# Nanobody design against Burkholderiales NapD

Target, the chaperone NapD from Burkholderiales: MTLPPTSGSSPPAELAPEIHIAGVLVHCRPAALARVERSVAALERAEPFQSSDDGKLVVVVESASSAGVVETIDAMRELPGVLDVSLVYQHAEPASSLEQEIDP

Starting nanobody, numbered sequentially along the chain: EVQLVESGGGLVQAGGSLRLSCAASGFTSRLEITYWYRQAPGKEREWVAAISLLDGTYYADSVKGRFTISRDNSKNTVYLQMNSLKPEDTAVYYCNVGELGLGLRFSSYWGQGTQVTVSS

Co-folded model of the target and the binder:
Amino acid sequence: MTLPPTSGSSPPAELAPEIHIAGVLVHCRPAALARVERSVAALERAEPFQSSDDGKLVVVVESASSAGVVETIDAMRELPGVLDVSLVYQHAEPASSLEQEIDP
Amino acid sequence: EVQLVESGGGLVQAGGSLRLSCAASGFTSRLEITYWYRQAPGKEREWVAAISLLDGTYYADSVKGRFTISRDNSKNTVYLQMNSLKPEDTAVYYCNVGELGLGLRFSSYWGQGTQVTVSS
């Protein structure tokens, strides 16, 4: 596949950065939940979003790239108390793809 | 019902400063991405700055070092501090807010815009 060439008259369109958002399900033992939540909150690209007392934790991961999402998931797998990490939702948001200019 | 209101625009001399606000109401989530865009007459809308769900800040090269985006969650408001303003910053400024809701559903909303005019 060939990308179209940049023409000499194409001014730099200052586009919003692409932001990758992932919902990640972390499983841990219930007794480890508070520790795992703190460890996840300490990660640069992750935020605990929802949890249940049975040891399930939904984490929002945000990165400039899909590679950064994968790196963060891998980091969560290494945290003490984590049994499993599953990607359950992913969305990439360039603001320009949302083409709502002014309400019709 | 979600509403966004931009404010803080006005007329200012080159070298001056303005602070824009994007105040949100009707959101049910605590996780939001906010983008600022601007559109000058006869030009395409261009991105200016963003603050991500996790408070990462991003700036277009044309404004880096002069503009600062910040968030005050207690007021559900995002600010764009614009310093060292230039005539080429003249535009209508819009905020665009994406909300990550419960159940991981993403929705996006636009404000109506606020005019910034920088005289030389």
């Amino acid at each position: 596949m060939t990308l179209p060439p940049t023409s000499g008259s194409s001014p730099p369109a200052e586009l919003a950065p692409e932001i990758h958002i992932a919902g990640v399900l972390v499983h841990c033992r219930p007794a480890a939940l508070a520790r795992v939540e703190r460890s996840v909150a300490a990660l640069e690209r992750a935020e605990p979003f929802q949890s249940s007392d049975d040891g399930k934790l939904v984490v929002v991961v945000e990165s400039a790239s899909s590679a950064g999402v994968v790196e963060t998931i891998d980091a969560m797998r290494e945290l003490p108390g984590v049994l499993d990490v599953s990607l359950v939702y992913q969305h990439a948001e360039p603001a320009s793809s949302l083409e709502q200019e002014i309400d019709p | 019902e979600v509403q966004l209101v931009e404010s803080g625009g006005g007329l200012v001399q080159a070298g001056g400063s303005l602070r824009l606000s994007c105040a949100a109401s009707g959101f049910t989530s605590r996780l939001e991405i906010t983008y600022w865009y601007r559109q000058a007459p006869g030009k395409e809308r261009e991105w200016v700055a963003a603050i991500s769900l996790l408070d990462g800040t991003y700036y277009a090269d044309s404004v880096k070092g002069r503009f600062t985006i910040s968030r005050d969650n207690s007021k559900n408001t995002v600010y764009l501090q614009m310093n060292s303003l230039k005539p080429e910053d003249t535009a209508v400024y819009y905020c665009n807010v994406g909300e990550l809701g419960l159940g991981l559903r993403f929705s996006s909303y636009w404000g109506q815009g606020t005019q910034v005019t920088v005289s030389s």

All structures and binding effects were predicted by computer rather than measured.

## Trial 1: L54E

With L54E introduced in CDR2, predicted affinity fell sharply, and the starting design remained the parent sequence. The leucine had rested against target R45, A46, E47 and E62, whereas the variant could not be placed reliably. A carboxylate was probably unwelcome between two target glutamates.

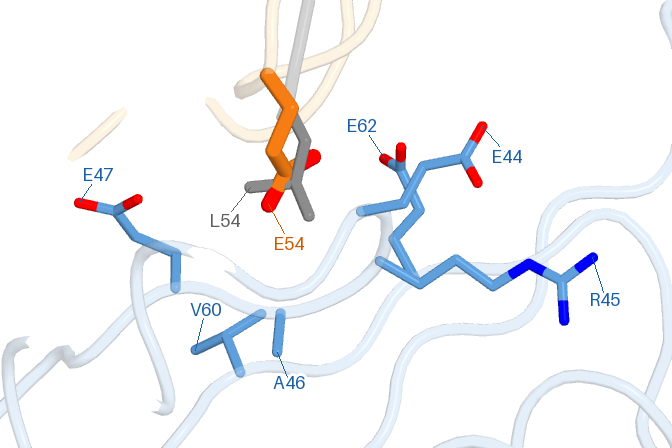
L54E overlaid on the earlier pose near target R45, E47 and E62, with the old side chain gray, the new one orange and target residues blue. These views use one predicted model apiece and draw its polar contacts as dashes; a bond that most other predictions lack is treated as absent in the text.

## Trial 2: G98K

The CDR3 variant G98K had higher predicted affinity and became the parent sequence. Glycine had made no lasting contact, but lysine formed a salt bridge with target E93, the likely source of the gain. Binder L100 and L102 also picked up target F49, while binder F106 lost target E93.

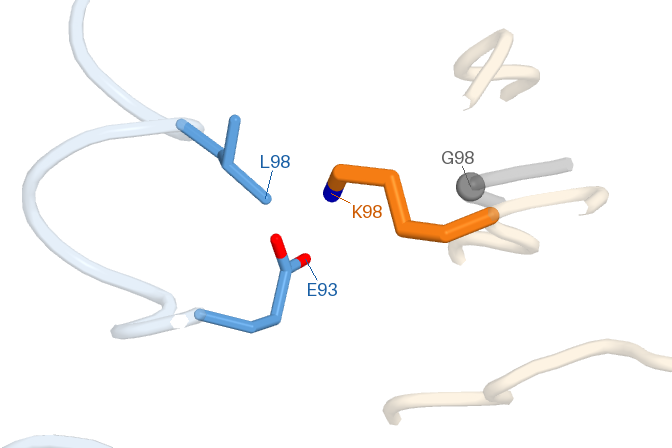
G98K with target E93 and L98.

## Trial 3: K98R and L100Q

In CDR3, K98R with L100Q was detrimental to modelled binding and was dropped. Arginine preserved the salt bridge to target E93. Glutamine traded leucine's packing on target F49 and V60 for a hydrogen bond and packing with target Y89, and binder L102 and L104 also left target F49. Lost hydrophobic contact was a plausible cause, though neither edit was tested alone.

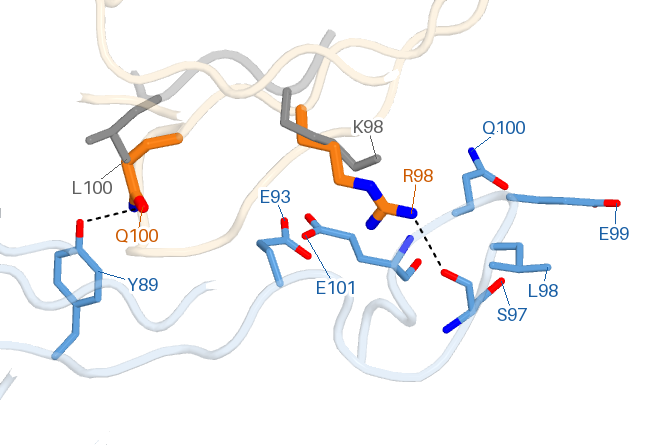
K98R and L100Q with target Y89 and E93.

## Trial 4: L31K and G101L

Between L31K (CDR1) with G101L (CDR3) and the parent sequence, the predicted advantage went to the parent. Lysine gained a salt bridge to target E47 and kept target F49, but gave up leucine's contact with target V60. Binder position 101 only grazed target F49 either way. The charge pair may not have repaid the lost nonpolar packing.

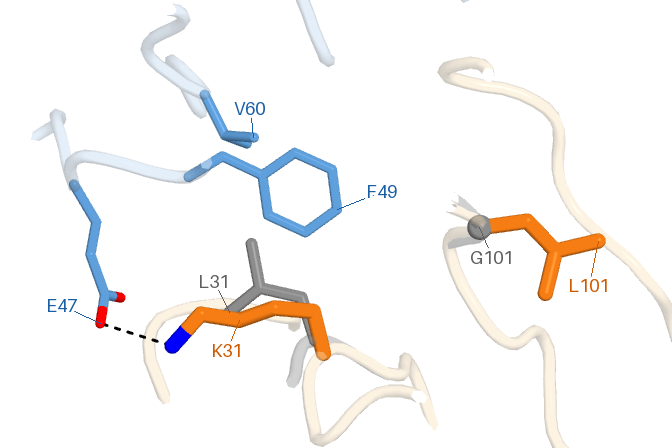
L31K and G101L with target E47, F49 and V60.

## Trial 5: Y35L and S52F

Y35L (CDR1) with S52F (CDR2) was computed to bind worse than the parent sequence and was set aside. Tyrosine had lain against target A16 and A95 and hydrogen-bonded to target E93; leucine hardly reached A95. Phenylalanine replaced serine's hydrogen bond to target E62 with packing on target I19, I21 and E62. Either missing hydroxyl could have mattered.

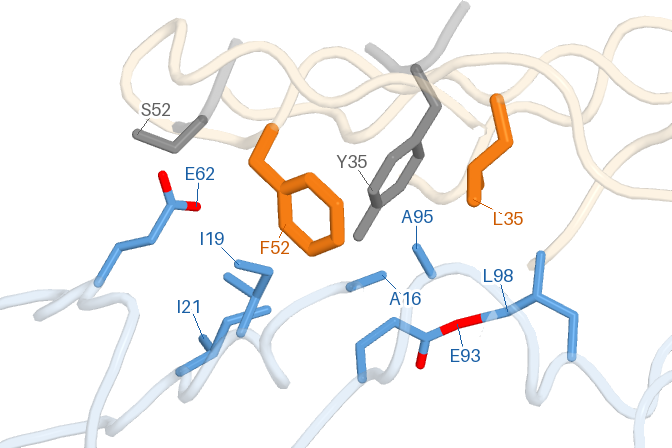
Y35L and S52F with target A16, I19, I21, E62, E93 and A95.

## Trial 6: Y109I

The model suggested that Y109I in CDR3 hindered recognition of the target, so it was not kept. Neither side chain touched the target consistently. Binder W47 lost its packing on target E14, but the contacts offered no clear explanation.

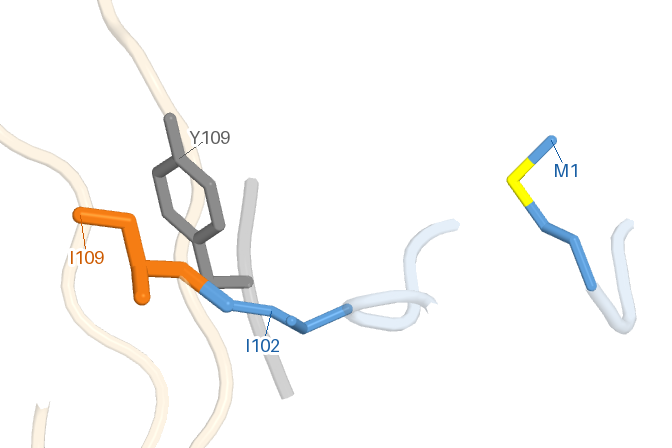
Y109I with target M1 and I102.

## Trial 7: G56A and L102Y

With G56A (CDR2) and L102Y (CDR3) introduced, predicted affinity rose, and both entered the parent sequence. Binder position 56 stayed clear of the target. Like the leucine, tyrosine packed against target F49 and Q50, although a backbone hydrogen bond to Q50 was absent in this model. An aromatic ring may have suited F49, but alanine could also have helped by stiffening its loop.

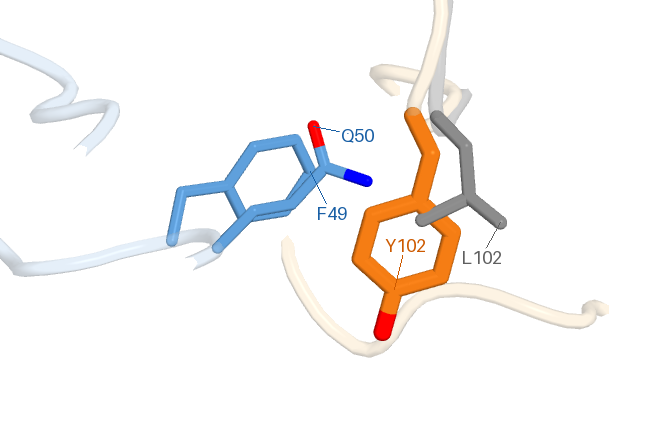
L102Y with target F49 and Q50.

## Trial 8: G101S

The CDR3 variant G101S had about the same predicted affinity as the parent sequence and was not adopted. Glycine and serine both merely brushed target F49, suggesting room for a small side chain but little to gain. Binder K98 lost its packing against target E93 at no evident cost.

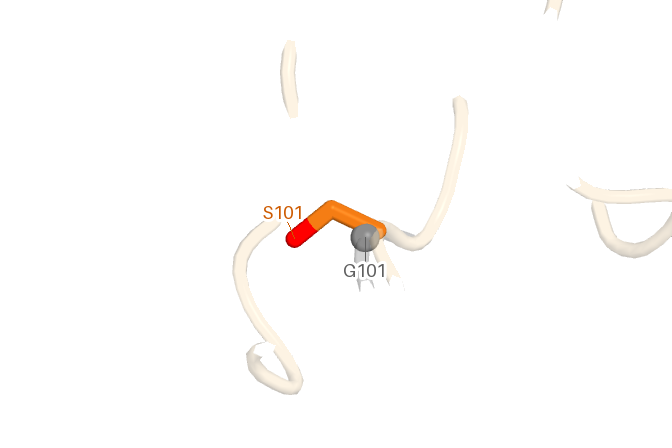
G101S, with no target residue near enough to draw.

## Trial 9: L54F and K98Y

L54F (CDR2) with K98Y (CDR3) was strongly detrimental to modelled binding and was discarded. Phenylalanine retained leucine's partners, adding target V60 and a backbone hydrogen bond to target E62. Tyrosine still touched target E93 but could not form lysine's salt bridge. That loss fitted trial 2, though the bulkier residue at binder position 54 may have shared the blame.

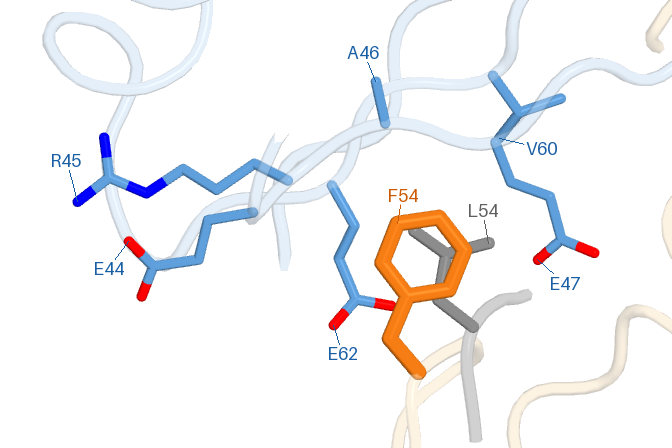
L54F with target R45, A46, E47, V60 and E62.

## Trial 10: L100F and F106Y

Between the CDR3 pair L100F and F106Y and the parent sequence, the prediction heavily favored the parent. The pose shifted, and binder position 100 moved from target F49 and V60 to target I21, H91 and E93. Binder position 106 kept target H91 but lost I21 and Y89. Binder Y102 and L104 also left target F49, so the larger side chains apparently disrupted the loop's hydrophobic fit.

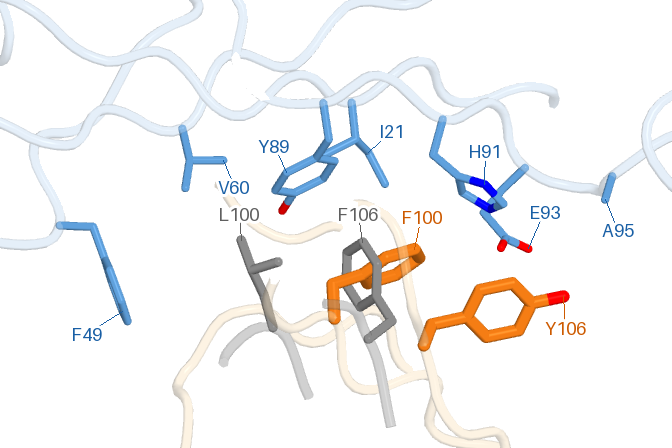
L100F and F106Y with target I21, F49, V60, Y89, H91 and E93.

## Trial 11: L53W and G101V

L53W (CDR2) with G101V (CDR3) was computed to bind far worse, leaving the parent sequence unchanged. Tryptophan kept target I21 and spread onto V60 and E62, but leucine's backbone hydrogen bond to E62 disappeared. Valine, like glycine, only skimmed target F49. Binder L54 lost target A46 and binder Y102 lost target F49, perhaps through crowding by either new residue.

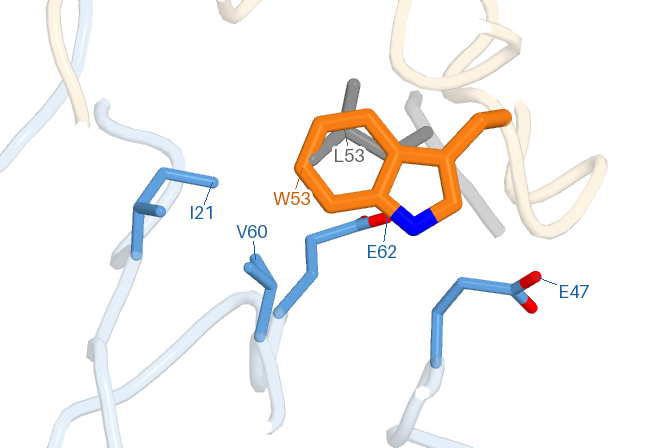
L53W with target I21, V60 and E62, the old binder overlaid on the new pose.

## Trial 12: L100H and F106L

The model suggested that L100H with F106L, both in CDR3, greatly hindered recognition, and the pair was dropped. In a shifted pose, histidine abandoned target F49 and V60, touching target I21 and hydrogen-bonding to Y89. Binder position 106 kept target H91 and exchanged I21 and Y89 for E93. As in trials 3 and 10, replacing binder L100 coincided with losing its hydrophobic site.

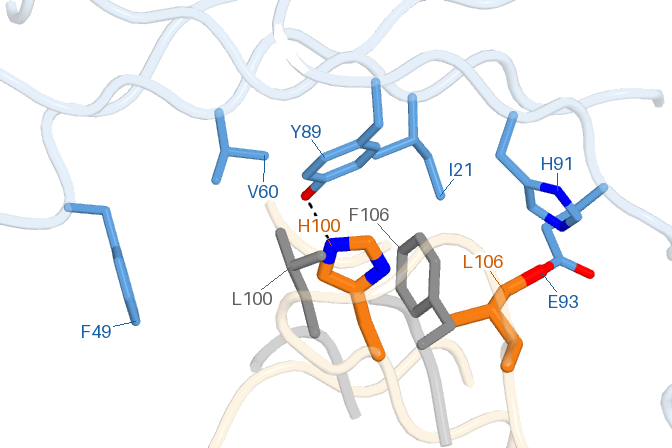
L100H and F106L with target I21, F49, V60, Y89, H91 and E93.

## Trial 13: Y35T

With Y35T introduced in CDR1, predicted affinity fell steeply, and the tyrosine was retained. It had packed against target A16, whereas threonine scarcely reached target A95. The pose moved, and binder framework residue W47 lost target E14, L15 and P17. The large ring seemingly helped seat this target loop against the framework.

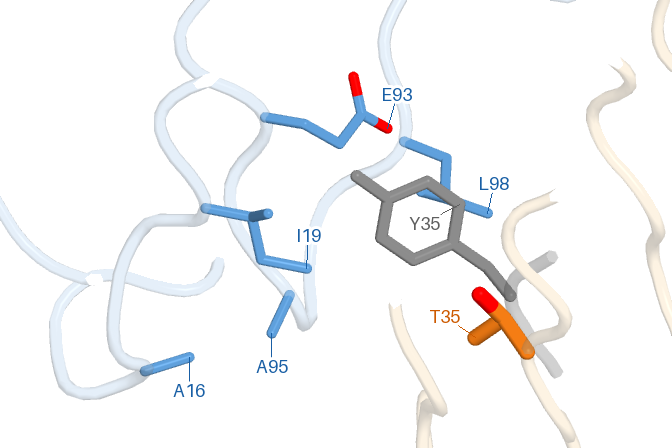
Y35T with target A16, E93 and A95.

## Trial 14: E32R and F106L

The variant with E32R (CDR1) and F106L (CDR3) had higher predicted affinity and became the parent sequence. Binder position 32 made no stable contact before or after, though reversing its charge may have suited the acidic target. Leucine touched target H91 and E93, where phenylalanine had touched I21, Y89 and H91. Neither edit could be credited alone, but the result pointed to L100H as the likelier problem in trial 12.

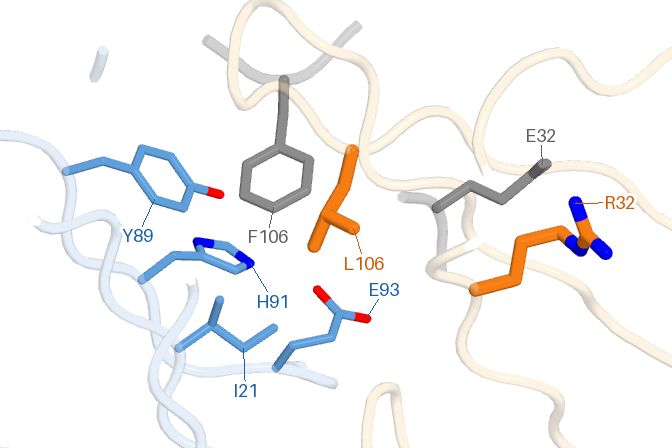
E32R and F106L with target I21, Y89, H91 and E93.

## Trial 15: Y58M

Y58M in CDR2 was highly detrimental to modelled binding and was not kept. Methionine touched the same target residues, P17 and I19, but a flexible chain may have covered them less well than a flat ring. CDR1 contacts also changed: binder R32 gained salt bridges to target E47 and E62, while binder L31 lost target E47 and F49.

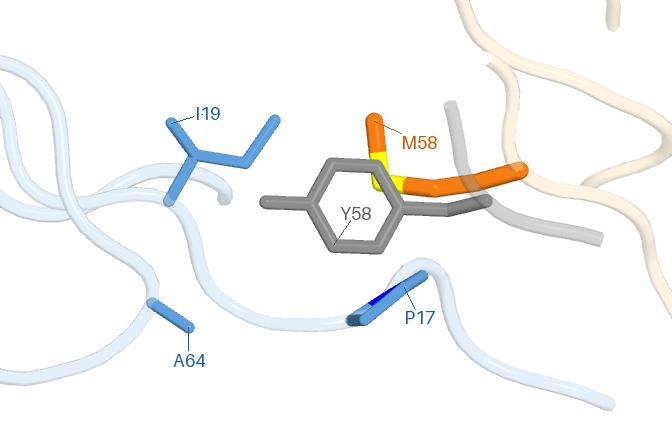
Y58M with target P17, I19 and A64.

## Trial 16: S52D

Between S52D in CDR2 and the parent sequence, the predicted advantage lay with the parent. Serine had hydrogen-bonded to target E62. Aspartate touched target I19 and E62 but put two negative charges side by side, which was probably repulsive. Binder W47 also lost its hold on target E14.

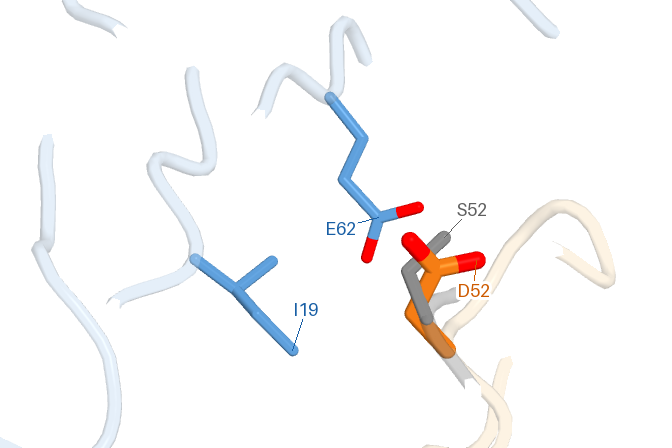
S52D with target I19 and E62.

## Trial 17: L53V and L104K

L53V (CDR2) with L104K (CDR3) was computed to bind far worse and was discarded. Valine preserved the backbone hydrogen bond to target E62 but lost leucine's packing on target I21 and E62. Binder L104 had nestled among target F49, V58 and Y89; lysine only grazed Y89, and the pose shifted. Burying a charge there was probably costly, though the shorter valine may have contributed.

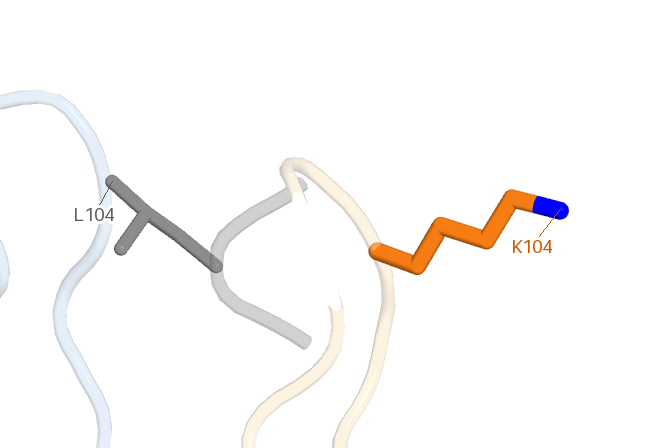
L104K, with the old binder overlaid on the new pose and no target residue near enough to draw.

## Trial 18: L54R

The model suggested that L54R in CDR2 hindered recognition, and the leucine stayed. Arginine kept most of leucine's contacts, adding a salt bridge to target E47 and hydrogen bonds to the backbone of target L43, E44 and A46. Binder L100 lost target F49, however, and binder W47 lost its backbone bond to target E14. The new polar contacts may not have offset these losses and the cost of shedding water.

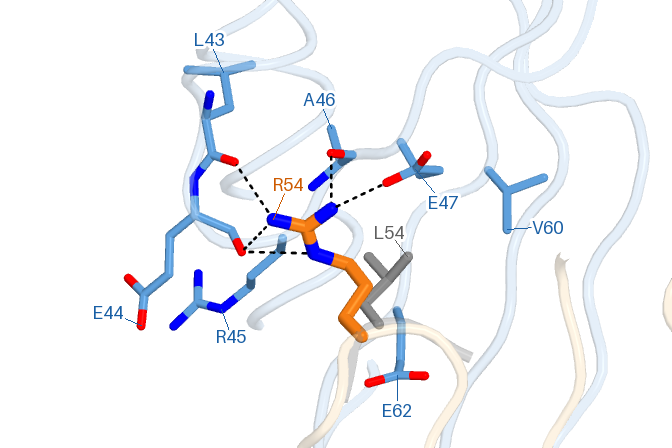
L54R with target L43, E44, R45, A46, E47 and E62.

## Trial 19: L54V and Y58V

With L54V and Y58V introduced in CDR2, predicted affinity dropped sharply, and neither was kept. Binder V54 touched only target E62, losing R45, A46, E47 and the backbone hydrogen bond. Binder V58 kept target P17 but lost I19. Both valines appeared too short for their sites.

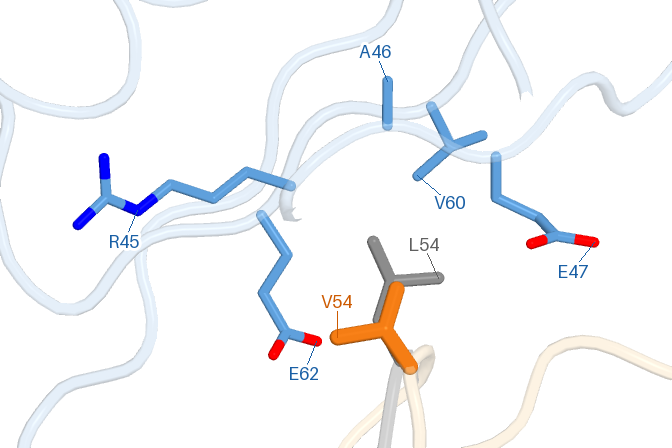
L54V with target R45, A46, E47, V60 and E62.

## Final design

The best design came from trial 14 and carried E32R, G56A, G98K, L102Y and F106L. Its interface was modelled with confidence, and its predicted binding was far better than the starting design's.

Final sequence: EVQLVESGGGLVQAGGSLRLSCAASGFTSRLRITYWYRQAPGKEREWVAAISLLDATYYADSVKGRFTISRDNSKNTVYLQMNSLKPEDTAVYYCNVKELGYGLRLSSYWGQGTQVTVSS

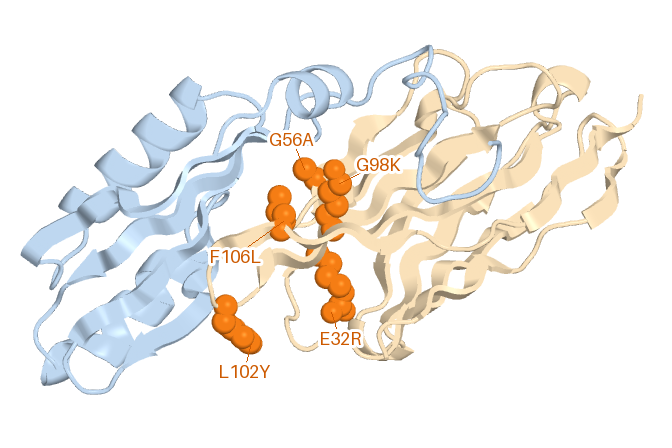
The final complex, with the target pale blue, the binder pale orange and side chains that differ from the start as orange spheres.

## What the target wants from a binder

The predictions favored hydrophobic cover for the target strands around F49, V58, V60 and Y89, supplied by binder L31, L100, Y102 and L104. They also favored a positive charge at binder position 98, facing target E93. Near target E62, the preferred binder residues were a small hydrogen-bonding serine at 52 and leucines at 53 and 54. Aromatic binder residues Y35, W47 and Y58 held the target stretch from E14 to I19.

The predictions argued against acidic residues beside target E47 and E62, and against smaller or nonaromatic replacements for binder Y35 and Y58. Variants that replaced interface leucines with polar, bulkier or shorter residues fared worse in the model, even when they gained a salt bridge or hydrogen bond.